# Design review: a minibinder against a DUF6538 domain-containing protein

The target is a DUF6538 domain-containing protein from Acetobacter pomorum; the sequence shown may be one domain of it.

Target sequence: MGTDMLRLLGSHYHFRRTIPHVLLPLLGRTEISLSLQTNSKRVARERAAGLYARTEEFFSKAKVMYEDASPEDLRKLIALYQDIIRDTHRMIAIEDERVKAERTYEQAHGSTSTRCRA

Starting binder sequence: MPATMFARILGVFRRLVEATSSPRATRAYRRLARRYRRSPGLDVSELSDADWRDIAFLQREYRRARRAA

Nothing here has been measured in a lab: the structures are computed, and each mutation's effect is read from a structure prediction model's own score of the interface.

## Round 1: V12I

Val12 sits on the binder's first helix, where its side chain rests against Leu24 and Pro25 of the target. The mutation to isoleucine adds one carbon and keeps the residue greasy and branched.

Carrying V12I, the binder is predicted to attach to the target less firmly. The parent sequence stays as it was. Ile12 still meets Leu24 and Pro25, so the contacts alone don't explain the loss. The extra bulk may fit poorly in a spot that suits valine.

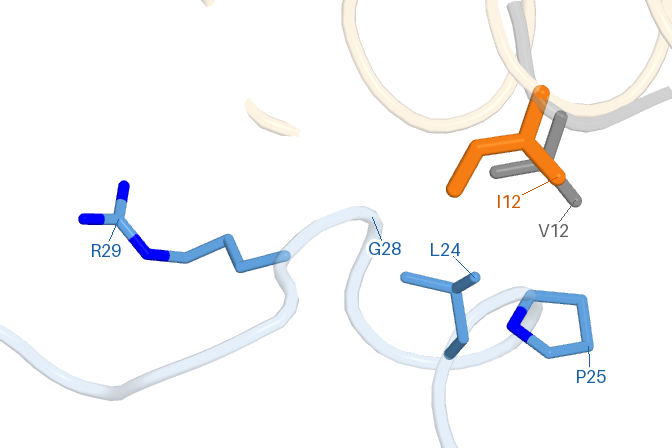
V12I on the binder, with the old side chain in gray, the new one in orange and target residues Leu24, Pro25, Gly28 and Arg29 in blue. These views use one predicted model apiece and draw its polar contacts as dashes; the text counts only contacts that most of the models share.

## Round 2: V12L

The same position changes again, this time to leucine. The parent residue is still Val12, in contact with the target's Leu24 and Pro25. Leucine is as large as isoleucine but branches further from the backbone.

Once V12L is introduced, the binder becomes a much weaker binder, by prediction. The parent is kept. The model doesn't place Leu12 reliably, so its new contacts can't be read. Size is again a plausible culprit, since both larger side chains lose ground here.

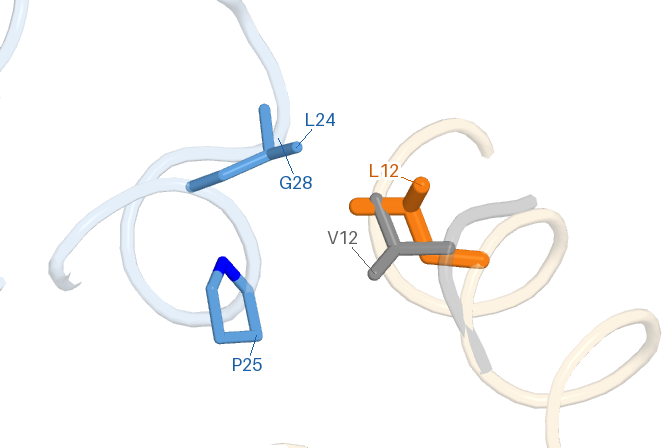
V12L on the binder, beside target residues Leu24, Pro25 and Gly28.

## Round 3: D43E/Y62W

Two mutations arrive together. Asp43, in a loop, makes only marginal contact with the target's Gln82, and glutamate keeps its negative charge on a longer side chain. Tyr62, on the third helix, lies against the target's Pro25, and tryptophan offers a larger aromatic surface.

D43E/Y62W in the binder: likely a better binder than the parent sequence. Both mutations are carried forward. Glu43 is as marginal as Asp43 was, while Trp62 now reaches His21, Val22, Leu24 and Pro25, and the binder's Phe13 also gains contact with Pro25. The broader aromatic surface probably helps, but this round can't divide the credit.

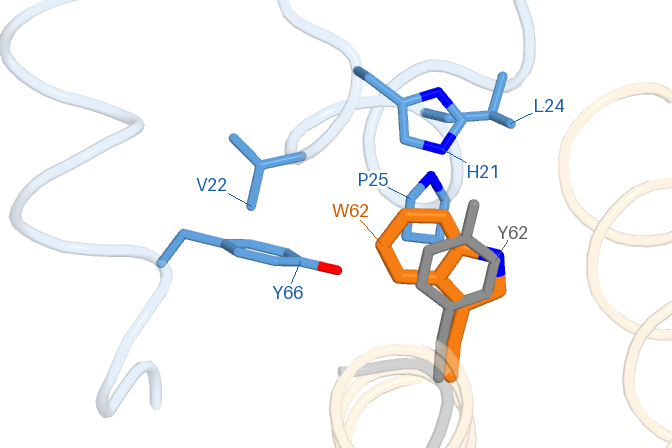
Y62W on the binder, with target residues His21, Val22, Leu24, Pro25 and Tyr66.

## Round 4: W62Y

Position 62 returns to tyrosine while Glu43 stays. In the parent, Trp62 covers the target's His21, Val22, Leu24 and Pro25.

If the binder undergoes W62Y, its complex with the target is expected to form less readily. Trp62 therefore stays. Tyr62 keeps only Pro25, and Phe13 loses its contact with that same proline. With Glu43 held constant, this round isolates position 62 and supports tryptophan there, most likely for its larger nonpolar surface. What D43E adds by itself remains unknown.

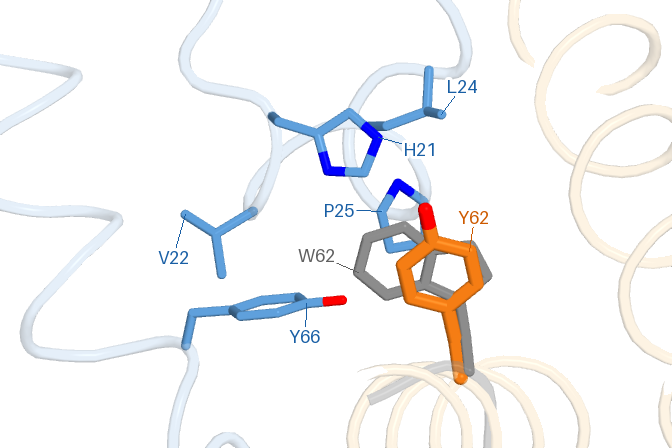
W62Y on the binder, with target residues His21, Val22, Leu24, Pro25 and Tyr66.

## Round 5: L47I

Leu47 lies in the loop before the third helix and has no steady contact with the target in the parent. Isoleucine has the same atoms in a different arrangement, with its branch nearer the backbone.

Carrying L47I, the binder is predicted to attach to the target much less firmly. The parent sequence is unchanged. Ile47 isn't placed with confidence, and the old residue had no steady contact to lose, so the interface doesn't explain the size of this drop. Leu47 may matter to the binder's own shape.

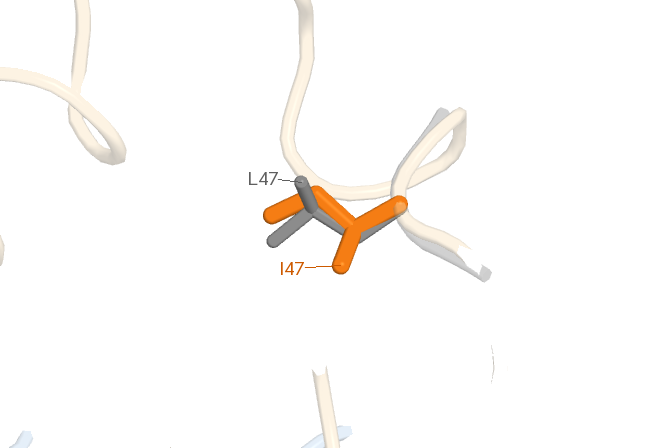
L47I on the binder; no target residue is close enough to be drawn.

## Round 6: F13V

Phe13, on the first helix, touches the target's Pro25, the same proline that Val12 and Trp62 meet. Valine is also nonpolar, but much smaller and without a ring.

Once F13V is introduced, the binder becomes a far weaker binder in the model's view. Phe13 is retained. Val13 has no steady contact with the target, and a new contact between the binder's Val12 and the target's Gly28 doesn't make up for it. The likely reason is the lost aromatic surface against Pro25.

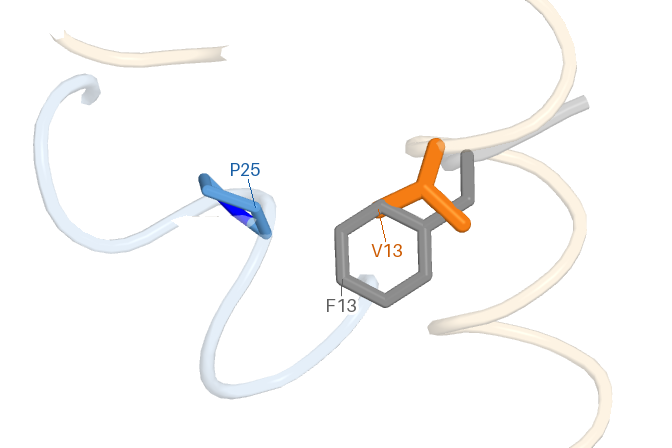
F13V on the binder, beside target residue Pro25.

## Round 7: R63E

Arg63, on the third helix, lies along the target's Tyr66 and Glu67, and its side chain hydrogen-bonds to the backbone of Glu67. Glutamate reverses the charge from positive to negative.

R63E in the binder: likely a far poorer binder than the parent sequence. Arg63 stays. Glu63 still touches Tyr66 but now sits near Glu67 with the same charge, and the hydrogen bond is gone. The binder's Gln59 also loses its contacts with Pro25 and Leu74. Repulsion between the two glutamates probably contributes.

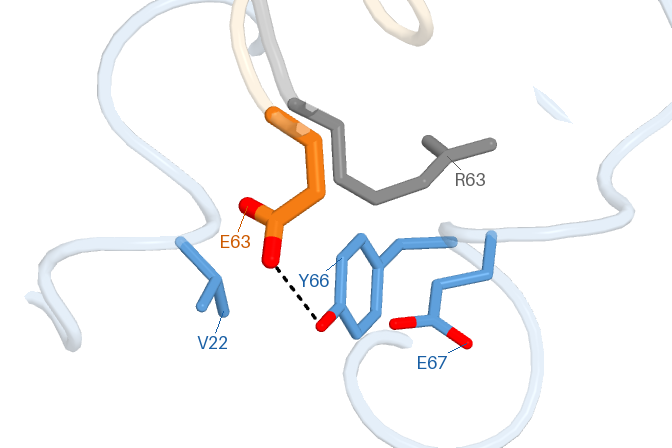
R63E on the binder, with target residues Val22, Tyr66 and Glu67.

## Round 8: V44L

Val44 is a loop residue whose side chain meets the target's Ile78. Leucine is slightly larger and equally nonpolar.

If the binder undergoes V44L, its complex with the target is predicted to form less readily. The parent keeps Val44. Leu44 still reaches Ile78, but the binder's Trp52 loses its contact with the target's Pro71. The bigger side chain may disturb its surroundings, though the contacts only hint at this.

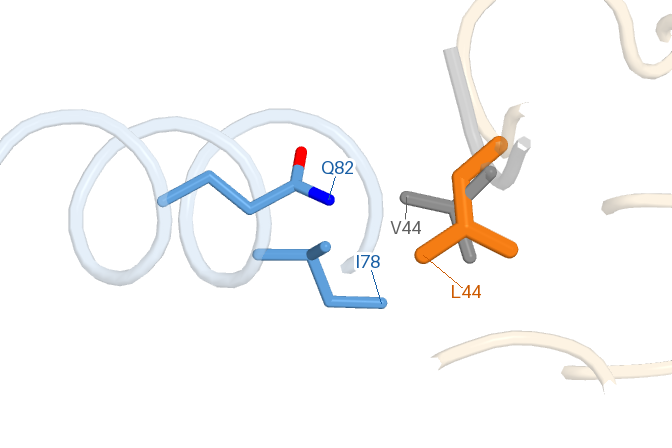
V44L on the binder, with target residues Ile78 and Gln82.

## Round 9: S48Y

Ser48, in the loop leading into the third helix, has no steady contact with the target. Tyrosine is far larger and brings an aromatic ring.

Carrying S48Y, the binder is expected to attach to the target with about equal firmness. The parent sequence stands. Tyr48 finds no steady contact either, which fits the flat result: an aromatic ring can add little to an interface it doesn't reach.

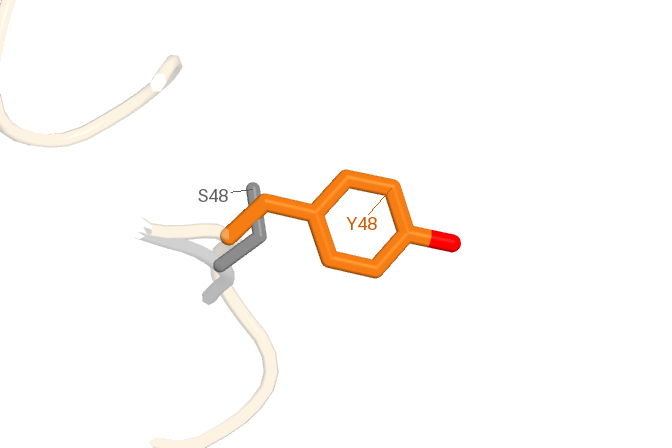
S48Y on the binder; no target residue is close enough to be drawn.

## Round 10: A56V

Ala56, on the third helix, sits against the target's Pro71. Valine adds bulk while staying nonpolar.

Once A56V is introduced, the binder becomes a weaker binder, according to the prediction. Ala56 remains. Val56 gives up Pro71 for a marginal contact with Leu74, and the binder's Gln59 loses Leu74. Alanine's small size probably suits this close approach better.

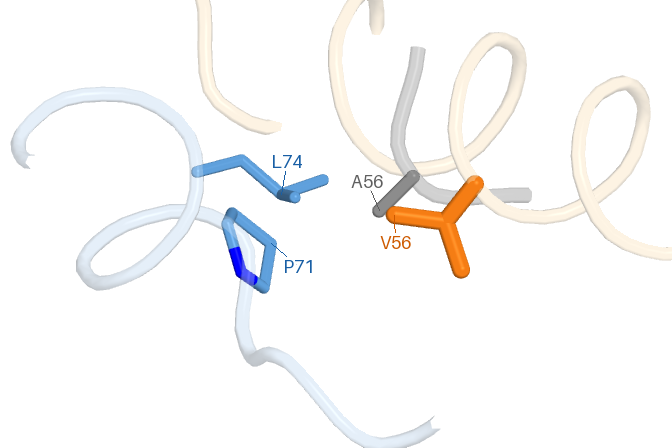
A56V on the binder, with target residues Pro71 and Leu74.

## Round 11: D49E

Asp49, near the start of the third helix, forms a salt bridge with the target's Arg75. Glutamate carries the same charge on a side chain one carbon longer.

D49E in the binder: likely about on par with the parent sequence. Asp49 is kept. Glu49 has no steady contact with the target, so the salt bridge disappears from the model at little predicted cost. That suggests this charge pair contributes modestly.

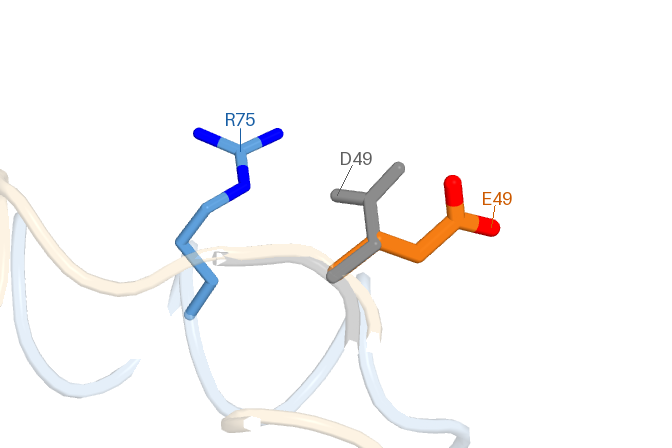
D49E on the binder, beside target residue Arg75.

## Round 12: S48G/I55P

Two mutations come together. Ser48, in the loop, has no steady contact with the target and becomes glycine. Ile55, within the third helix, only grazes the target's Leu74 and becomes proline.

If the binder undergoes S48G/I55P, its complex with the target is predicted to form far less readily. Neither mutation is carried forward. Neither new residue is placed reliably. Proline tends to disrupt a helix, and this helix holds much of the interface, so I55P is the natural suspect, but the pair was never separated.

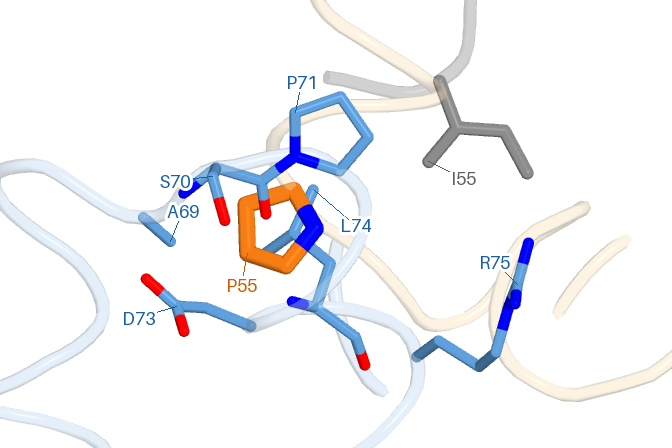
I55P laid onto the earlier design's pose, with target residues including Pro71, Leu74 and Arg75.

## Round 13: V12A

Position 12 changes once more. Val12 touches the target's Leu24 and Pro25, and alanine cuts the side chain down to a single carbon.

Carrying V12A, the binder is predicted to attach to the target less firmly. Val12 stays. Ala12 keeps Pro25 but loses Leu24, while Gln59 switches its hydrogen bond from the backbone of Pro25 to that of Val22 and loses contact with Pro25 and Leu74. Smaller and larger side chains have now both fallen short, so valine's intermediate size seems to fit best.

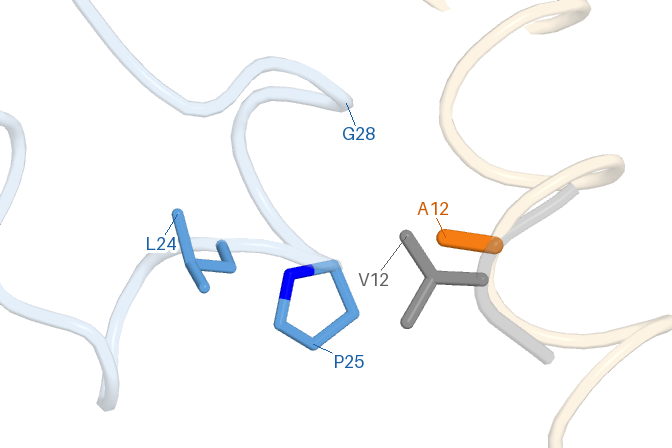
V12A on the binder, with target residues Leu24, Pro25 and Gly28.

## Round 14: Q59Y

Gln59, on the third helix, touches the target's Pro25, Tyr66 and Leu74, and its side chain hydrogen-bonds to the backbone of Pro25. Tyrosine replaces a polar amide with an aromatic ring that still carries a hydroxyl.

Once Q59Y is introduced, the binder becomes a tighter binder, by prediction. Tyr59 joins the parent sequence. It meets Pro25, Leu26 and Leu74, and its side chain hydrogen-bonds to the backbone of Val22. The ring probably suits these nonpolar neighbors better, without giving up hydrogen bonding.

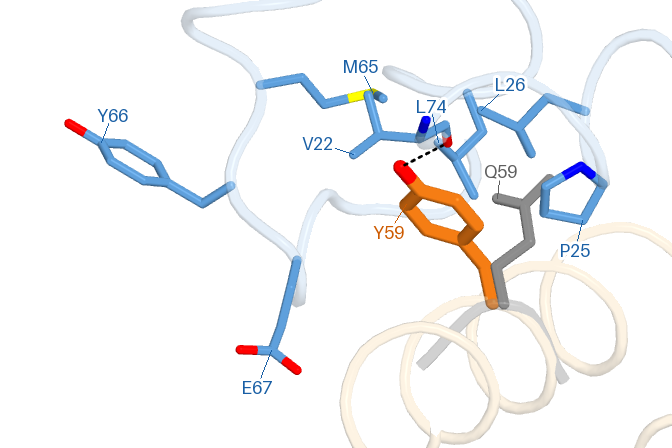
Q59Y on the binder, with target residues including Val22, Pro25, Leu26 and Leu74.

## Round 15: M5R

Met5, near the start of the first helix, reaches the target's Leu27, Ile78, Tyr81 and Gln82. Arginine is long too, but positively charged.

M5R in the binder: likely a far poorer binder than the parent sequence. Met5 is kept. Arg5 hydrogen-bonds to the backbone of Leu27 and still touches Tyr81, but it loses Ile78 and Gln82 and brings its charge close to the target's Arg29. A positive charge is probably a poor match for this largely nonpolar spot beside an arginine.

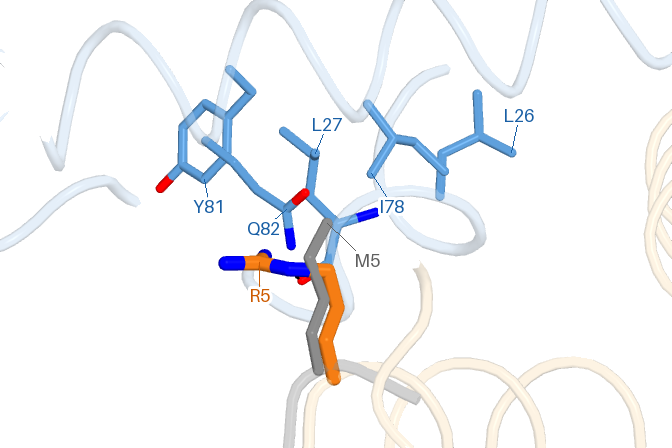
M5R on the binder, with target residues Leu26, Leu27, Ile78, Tyr81 and Gln82.

## Round 16: A19R

Ala19, toward the end of the first helix, has no steady contact with the target. Arginine adds length and a positive charge.

If the binder undergoes A19R, its complex with the target is expected to form more readily. Arg19 is carried forward. Yet it makes no steady contact with the target either, so the contacts leave this gain unexplained.

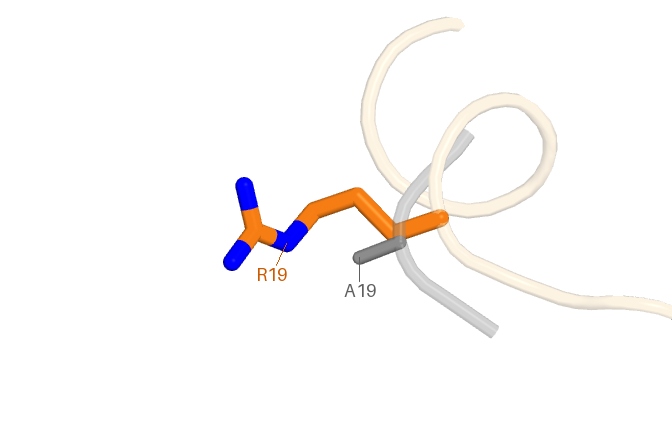
A19R on the binder; no target residue is close enough to be drawn.

## The final design

The best design carries A19R, D43E, Q59Y and Y62W, and is predicted to bind far better than the starting sequence.

Final binder sequence: MPATMFARILGVFRRLVERTSSPRATRAYRRLARRYRRSPGLEVSELSDADWRDIAFLYREWRRARRAA

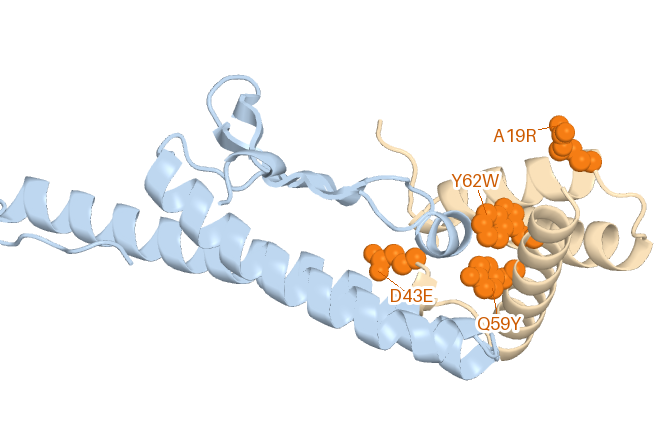
The whole final complex, target in pale blue and binder in pale orange, with side chains that differ from the start shown as orange spheres.

## What this target wants from a binder

The predictions favor a nonpolar, partly aromatic face spread over two helices. Around the target's Pro25, they favor Phe13 and Trp62 as large aromatics, with Val12 between them in size: alanine, isoleucine and leucine all do worse there. Tyrosine at 59 beats glutamine, combining a ring with a hydrogen bond to the target's backbone.

Toward Leu27, Ile78 and Tyr81, an uncharged, flexible Met5 is favored over arginine, and Val44 over leucine. Against Pro71, a small Ala56 is preferred to valine. Beside Glu67, position 63 calls for a positive charge, not a negative one. Asp49 pairs with Arg75, but glutamate there costs little.

Best avoided are like charges near Arg29 or Glu67, extra bulk at positions 12, 44 and 56, and probably proline within the third helix, though that was seen only alongside S48G. Leu47 is best left alone even though its side chain showed no steady contact when it was tested. The gain from A19R lacks a contact-based explanation, and the share owed to D43E is unresolved, so neither should be treated as a general rule.